The target was the ribosome hibernation promoting factor from Planctomycetota.

Target sequence: MQVIVSARHGQLSAATQERVTEKVEKLRRFFDRITRIEVTVNLENREAPNVEVCVSAEHTSDFVASDTGELSAALDSVIHKLEQQLRKHKEKIQDGHRKPGRKQLEPPSVGDTGDDGEAEQ

Starting minibinder sequence: SLLDRADVDFVFRHDPGRMSLRRDFRIDGRPFRLTILFEQDPQGRISQRVRHRFGPGLTEAEKRQLRRESERIVRENLARFREVLRRQ

The two are predicted to dock like this:
């Protein structure tokens, strides 16, 4: 899994880069098919940076979220948004088996069903 | 410090056994790029490569100062790479 951290209009200390990397790497716990995580921090307003995270995974569209605020809080908010997206996507794969099962909605799911993205491959 | 006052964009990349960094500084609008690559070989040894690219308008004294200031960035990031390797 590759992690990329980019910043515009400012610096992140080595300690901050590592902390950002460690926090986003935990997203793999929610979806093990993640291949790349790209974090972009815009520090033009240093008191309220914008944080955007793009998660790429095998055989699916990217997951993207952003927020603005103090860096650590904005990052935690973005991670939370991504966790929700990844959980919903994982449930769709496991319950629906849309790629191997070939169905969009139901039924032969025996597990819990979450909200499905309507994207079928 | 020249680098502390510079505007900067950066990219940090982390892969298994490899870490690379690029810093694009603008020192009063004059470009300076620092590129660092850390790699671990199969025997567990760490290599590093550091490249300085000086854009137009930097004096020789400024180039020497930028090389000195860059050493702290290299050292800090090597320490982080070693920590990541220990967490295998």
């Amino acid at each position: 899994m590759q992690v990329i951290v980019s910043a515009r209009h400012g610096q992140l200390s080595a300690a901050t880069q590592e902390r950002v990397t460690e926090k986003v790497e935990k997203l793999r716990r929610f979806f093990d098919r993640i291949t790349r995580i790209e974090v972009t921090v815009n520090l033009e307003n240093r008191e309220a940076p914008n944080v955007e995270v793009c998660v790429s995974a095998e055989h699916t569209s990217d997951f993207v979220a952003s927020d603005t605020g103090e860096l650590s809080a904005a990052l935690d908010s973005v991670i939370h948004k991504l966790e929700q997206q990844l959980r919903k996507h994982k449930e769709k794969i496991q319950d629906g088996h849309r790629k191997p099962g070939r169905k969009q909605l139901e039924p032969p799911s025996v597990g819990d069903t979450g909200d499905d993205g309507e994207a079928e491959q | 410090s020249l680098l502390d006052r510079a505007d900067v964009d950066f990219v940090f990349r982390h892969d298994p056994g490899r870490m690379s960094l690029r810093r694009d500084f603008r020192i009063d609008g004059r470009p300076f790029r620092l590129t660092i690559l850390f790699e671990q070989d199969p025997q567990g040894r760490i290599s590093q490569r550091v490249r300085h690219r000086f854009g137009p308008g930097l004096t020789e004294a400024e180039k020497r100062q930028l090389r000195r200031e860059s050493e702290r960035i290299v050292r800090e990031n090597l320490a982080r790479f070693r920590e990541v390797l220990r967490r295998q």

All structures and binding effects described here were predicted by computation rather than measured.

## His14Phe/Pro16Ser

After His14Phe/Pro16Ser, predicted affinity was lower than that of the starting binder, which served as the first reference. His14, in the binder's first strand, had shared a backbone hydrogen bond with target Val3, while the loop residue Pro16 grazed target Met1. The variant could not be placed reliably, leaving the cause unresolved.

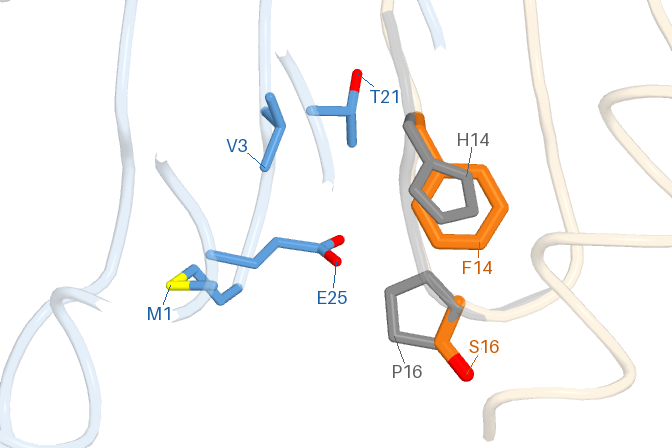
His14Phe/Pro16Ser laid onto the reference pose, with old side chains gray, new ones orange, and target Met1, Val3, Thr21 and Glu25 blue. Each close-up shows one of several predicted models, with close polar atoms joined by dashes; some don't hold up in repeat predictions, and the text doesn't count them.

## Asn77Tyr

The prediction classified Asn77Tyr as affinity-reducing. Asn77, in the binder's helix, had lain just within reach of target Gln17. A bulky ring may have fitted poorly there, although no dependable pose was available to confirm this.

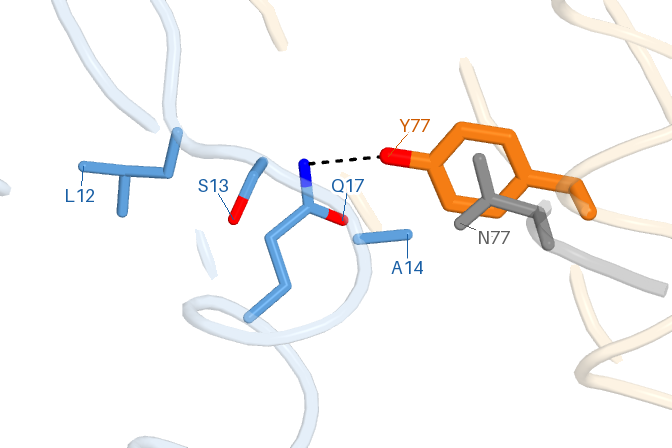
Asn77Tyr with target Leu12, Ser13, Ala14 and Gln17.

## Val8Asn/Glu76Trp

The model suggested that Val8Asn/Glu76Trp left affinity lower than before. Val8 had bonded through its backbone to target His9 and Gly10 and rested against Gly10 and Gln11, whereas Glu76 only brushed target Ala14. The variant's placement was uncertain, and neither mutation could be singled out.

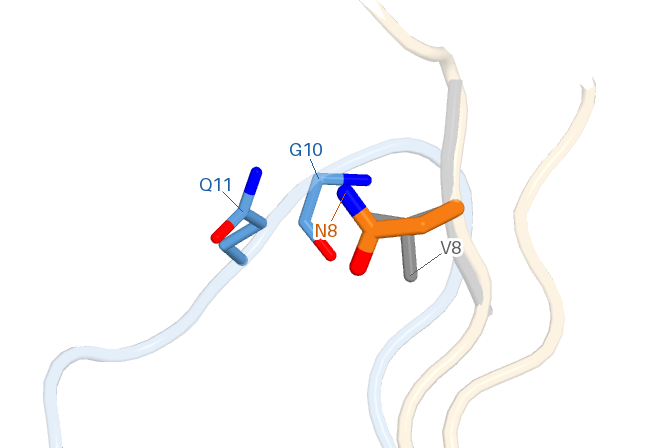
Val8Asn laid onto the reference pose, beside target Gly10 and Gln11.

## Leu3Gly/Asp7Glu

For the Leu3Gly/Asp7Glu variant, computed binding strength shrank. Both residues had been peripheral, with Leu3 near target Gln11 and Asp7 near target His9 and Gly10. Such marginal contacts did not explain the decline, and no reliable complex emerged.

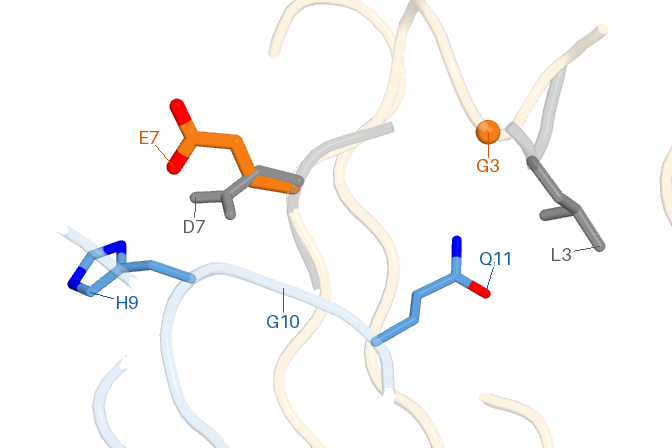
Leu3Gly/Asp7Glu laid onto the reference pose, beside target His9, Gly10 and Gln11.

## Phe10Gln

After Phe10Gln, predicted affinity was much higher, and this variant became the reference. The phenylalanine, in the first strand, had lain against target Val5, Ser6, Ala7, Leu12 and Gln17. Glutamine kept the backbone bond to target Ala7, contacted Ala7, Gln11 and Leu12, and added hydrogen bonds to Gln17 and the Leu12 backbone. Its amide probably satisfied polar groups that a phenyl ring could only cover. Binder Arg23 also engaged target Gln11 and the Leu12 backbone, and binder His14 reached target Thr21.

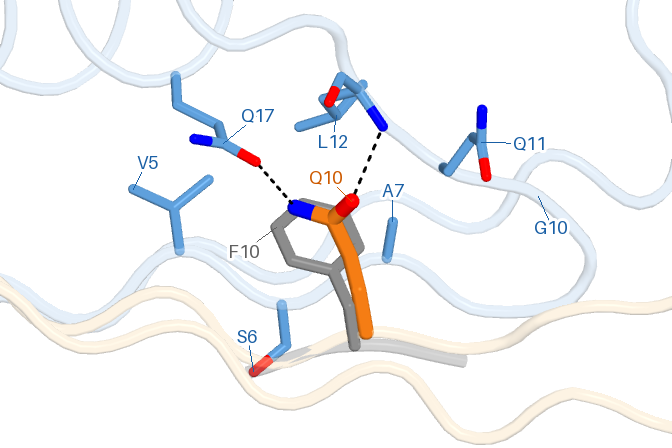
Phe10Gln with target Val5, Ala7, Gln11, Leu12 and Gln17.

## Val8Thr/His14Leu

Val8Thr/His14Leu was predicted to be strongly affinity-reducing. Thr8 retained valine's contacts and added a backbone bond to target His9. Leu14 still paired with target Val3 but no longer reached Thr21, and binder Val84 parted from target Glu18. Looser contact with the target helix may have contributed.

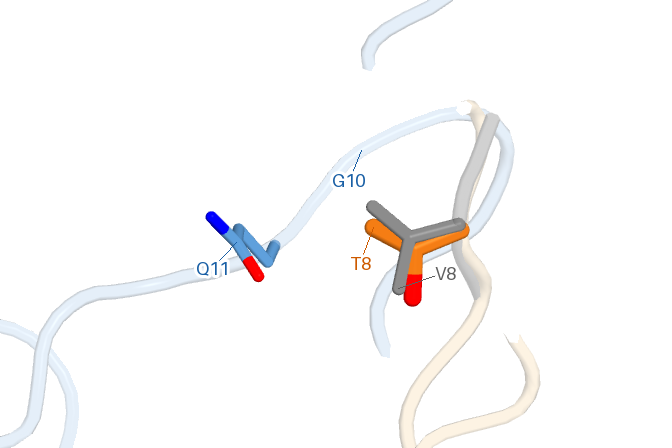
Val8Thr with target Gly10 and Gln11.

## Gln10Arg/Val84Met

According to the model, Gln10Arg/Val84Met left affinity far lower, with no trustworthy pose. Arginine is longer than glutamine and its side chain cannot accept hydrogen bonds, so it may have suited the site at target Leu12 and Gln17 poorly. Replacing Val84, which had touched target Glu18, could also have mattered.

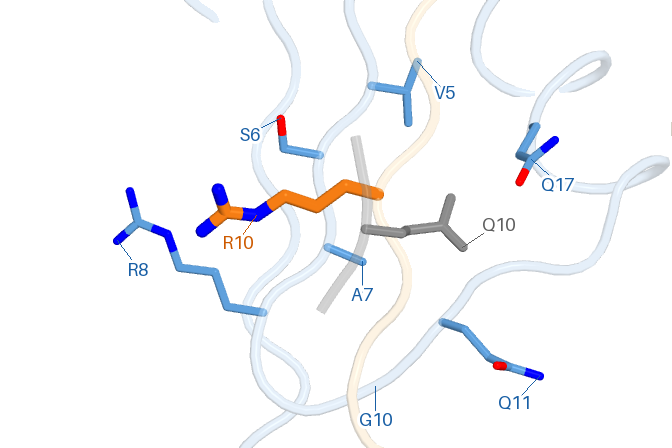
Gln10Arg laid onto the reference pose, near target Ala7, Gln11 and Gln17.

## Val8Met/Phe12Trp

For Val8Met/Phe12Trp, expected binding strength fell sharply. Met8 gained a backbone bond to target His9 but stopped packing against Gly10, while Trp12 kept phenylalanine's contacts with target Val5 and Gln17. Between them, binder Gln10 lost its packing with target Ala7 and Gln11 and its bond to Leu12, suggesting that larger neighbours had displaced it.

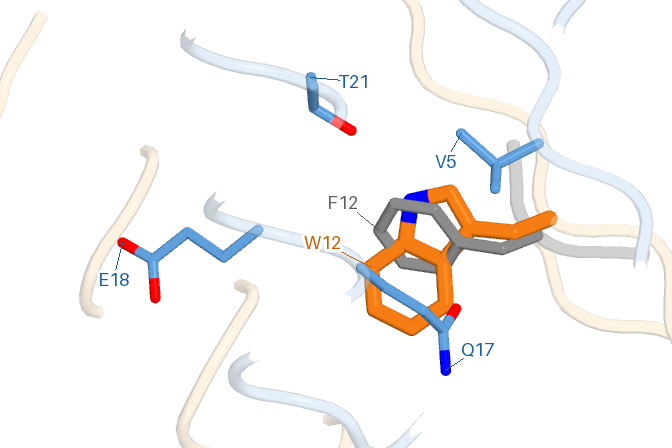
Phe12Trp with target Val5, Gln17, Glu18 and Thr21.

## Leu21Thr

After Leu21Thr, modelled affinity was much lower. Leu21, in the binder's second strand, had only skimmed target Gln17, and threonine made no lasting contact. However, binder Gln10 lost packing with target Ala7 and Leu12, as did binder His14 with target Thr21. Leucine therefore seemed to support the binding strand in a way that the smaller, polar threonine could not.

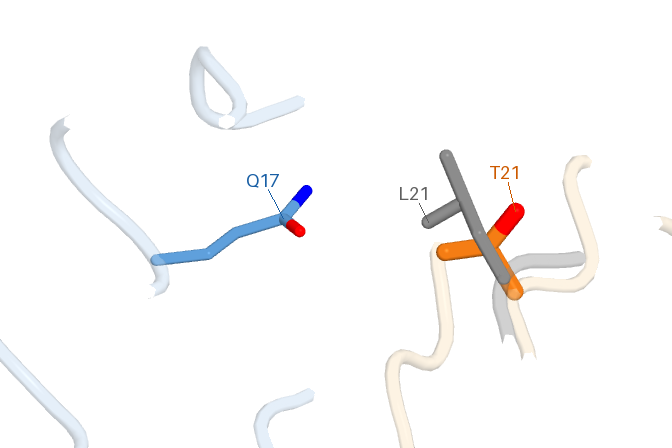
Leu21Thr with target Gln17.

## Gln10Leu/Asn77Asp

The computation classed Gln10Leu/Asn77Asp as strongly affinity-reducing. Leu10 preserved the backbone bond to target Ala7, but its nonpolar side chain could not bond to Leu12 or Gln17. Asp77 lost the hydrogen bond that asparagine made to target Gln17 in the reference. Binder Arg23 and Arg80 also shed contacts. The polar network appeared important, though the two mutations' shares were unknown.

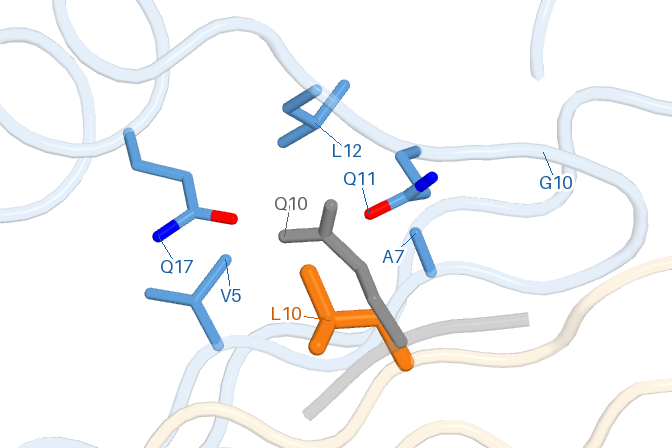
Gln10Leu with target Ala7, Gln11, Leu12 and Gln17.

## Asp9Pro/Arg87Ile

The model indicated that Asp9Pro/Arg87Ile left affinity far below the reference. Asp9 had bonded to the backbone of target His9, and Arg87 had formed a salt bridge with target Glu22. Proline tends to distort strands and isoleucine carries no charge, but without a reliable pose both explanations remained tentative.

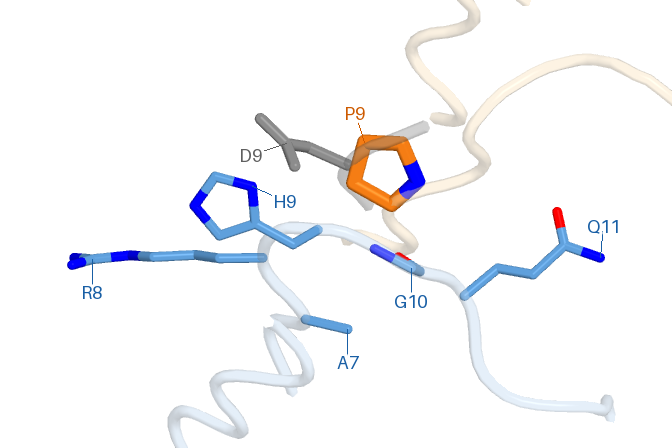
Asp9Pro laid onto the reference pose, beside target Ala7 through Gln11.

## Val11Met/Phe12Asn

For Val11Met/Phe12Asn, predicted binding weakened greatly. Met11 made fuller contact with target Ile4 than valine had. Asn12 kept its backbone bond to target Val5 and its contact with Gln17, but no longer packed against Val5. Binder Gln10, His14 and Arg23 also lost packing, possibly because the phenyl ring had helped to seat the strand.

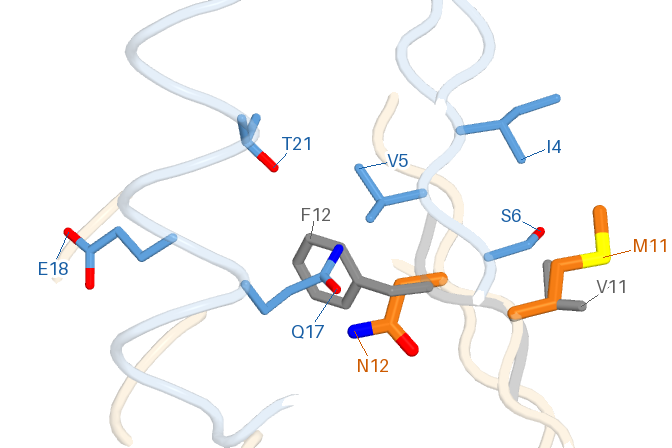
Val11Met/Phe12Asn with target Ile4, Val5, Ser6 and Gln17.

## Val8Lys/Gln10Val

After Val8Lys/Gln10Val, computed affinity was far lower and the binder's position uncertain. Valine could not reproduce glutamine's side-chain bonds to target Leu12 and Gln17, while lysine put a long, charged chain where Val8 had met target Gly10 and Gln11. Either change might have been responsible.

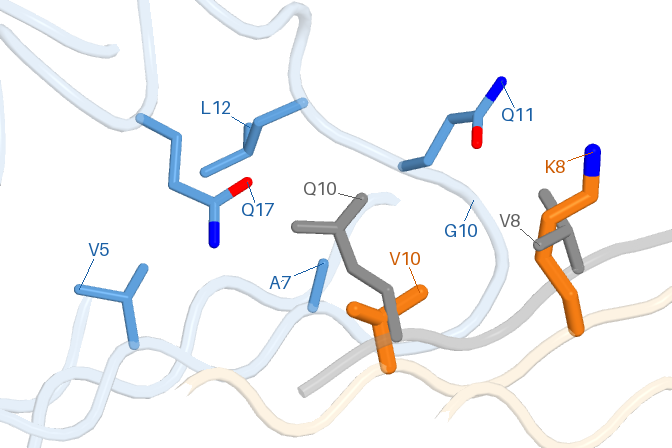
Val8Lys/Gln10Val with target Gly10, Gln11, Leu12 and Gln17.

## His14Ile/Arg80Phe

His14Ile/Arg80Phe was predicted to be affinity-enhancing, and both mutations joined Gln10 in the reference. Ile14 kept histidine's contacts and added packing against target Val3. Where Arg80 had touched target Ala14 and Ala15, Phe80 lay along Ala14, Gln17 and Glu18 of the target helix. Better nonpolar packing plausibly outweighed the contacts lost between binder Arg23 and target Gln11 and between binder Val84 and target Glu18, although neither mutation was tested alone.

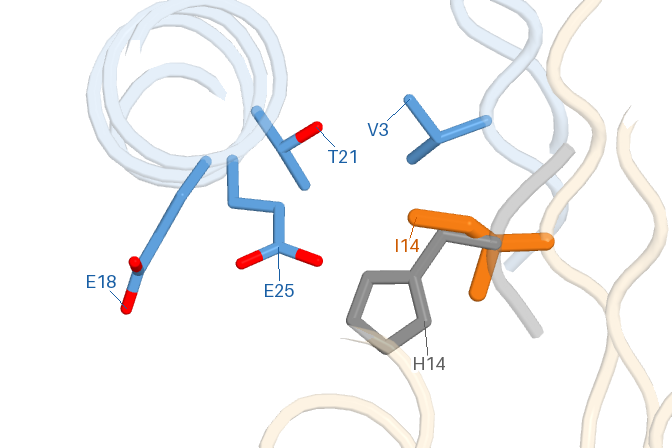
His14Ile with target Val3, Glu18, Thr21 and Glu25.

## Arg23Tyr/Arg87His

The model suggested that Arg23Tyr/Arg87His left affinity higher than before, and both mutations were carried forward. Arg23 had engaged target Gln11 and Leu12, and Arg87 had formed salt bridges with target Glu18 and Glu22, yet their replacements made only glancing contacts. Binder Val11 gained packing with target Ser6, but binder Ile14 lost its packing with target Val3, and binder Glu83 approached the like-charged target Glu22. These contacts did not readily explain the gain.

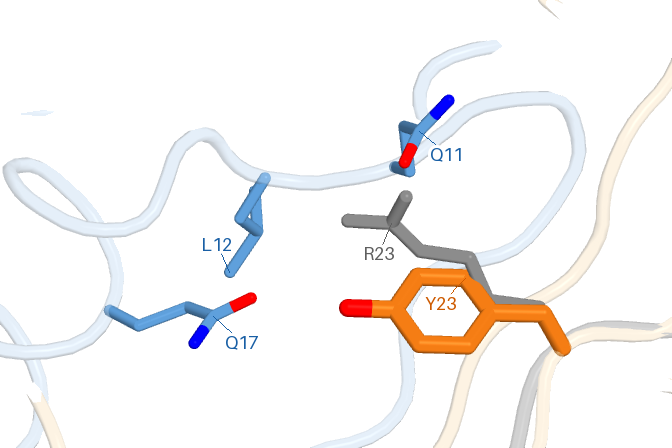
Arg23Tyr with target Gln11, Leu12 and Gln17.

## Tyr23Gly/Glu76Asp

For Tyr23Gly/Glu76Asp, modelled binding strength declined. Gly23 lacked tyrosine's light contact with target Gln11 and Gln17, while Asp76, like glutamate, merely grazed target Ala14. Binder Val11 and Phe12 lost packing with the target strand, and binder Asn77 lost its bond to target Gln17. A flexible glycine in the second strand may have loosened the sheet.

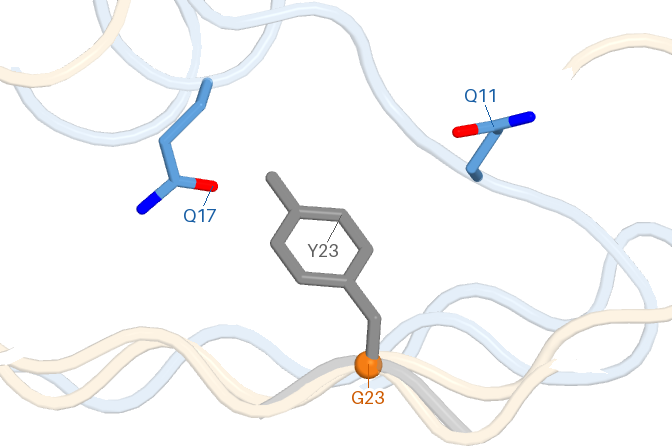
Tyr23Gly with target Gln11 and Gln17.

## Asp15Thr

After Asp15Thr, predicted affinity was about the same, and the reference was retained. Threonine, at the end of the first strand, still touched target Gln2 but lacked aspartate's hydrogen bond to it. Either that bond contributed little, or its loss was offset as binder Glu83 moved away from target Glu22.

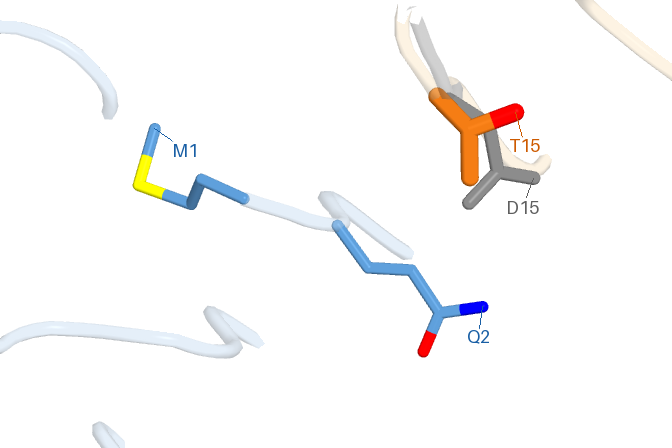
Asp15Thr with target Met1 and Gln2.

## Gln10Thr

The prediction classified Gln10Thr as affinity-reducing. Threonine kept the backbone bond to target Ala7 and the contact with Gln11, but lost the hydrogen bonds to Leu12 and Gln17. Binder Asn77 also released target Gln17, and binder Val11 and Phe12 lost packing, although Ile14 regained it. Polarity alone was apparently insufficient without glutamine's reach.

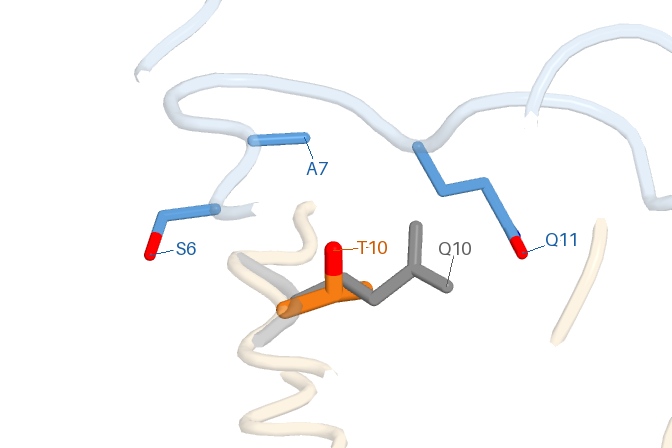
Gln10Thr, with the earlier binder laid onto the new pose, beside target Ser6, Ala7 and Gln11.

## The final design and the target's preferences

The best design carried Phe10Gln/His14Ile/Arg23Tyr/Arg80Phe/Arg87His. It had a confidently modelled interface and was predicted to bind far better than the starting binder.

Final sequence: SLLDRADVDQVFRIDPGRMSLRYDFRIDGRPFRLTILFEQDPQGRISQRVRHRFGPGLTEAEKRQLRRESERIVRENLAFFREVLRHQ

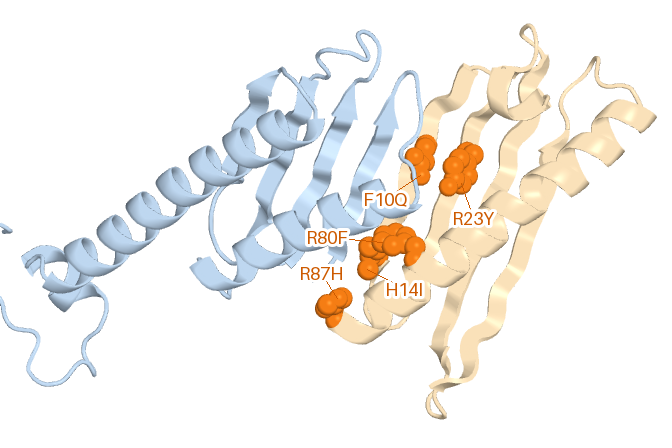
The final complex, with the target pale blue, the binder pale orange and side chains that differ from the start as orange spheres.

The predictions favored a binder strand whose backbone at positions 8, 10, 12 and 14 paired with target Gly10, Ala7, Val5 and Val3, respectively. The clearest side-chain preference was for glutamine at position 10, which linked the target's Leu12 backbone to Gln17. Binder Asn77 bonded to the same Gln17, and binder Leu21 appeared to support the strand indirectly. Position 15 accepted either aspartate or threonine.

Paired mutations gave less certain support for a compact valine at binder position 8, phenylalanine at 12, isoleucine at 14 together with phenylalanine at 80 against the target helix, and tyrosine at 23 together with histidine at 87. Salt bridges from position 87 were dispensable in that combination.

The predictions disfavored phenylalanine or threonine at binder position 10, threonine at 21 and tyrosine at 77, as well as combinations that put proline or glycine into the strands or enlarged the residues at 8 and 12. Above all, they favored close packing that preserved the hydrogen bonds of binder Gln10 and Asn77 around target Leu12 and Gln17.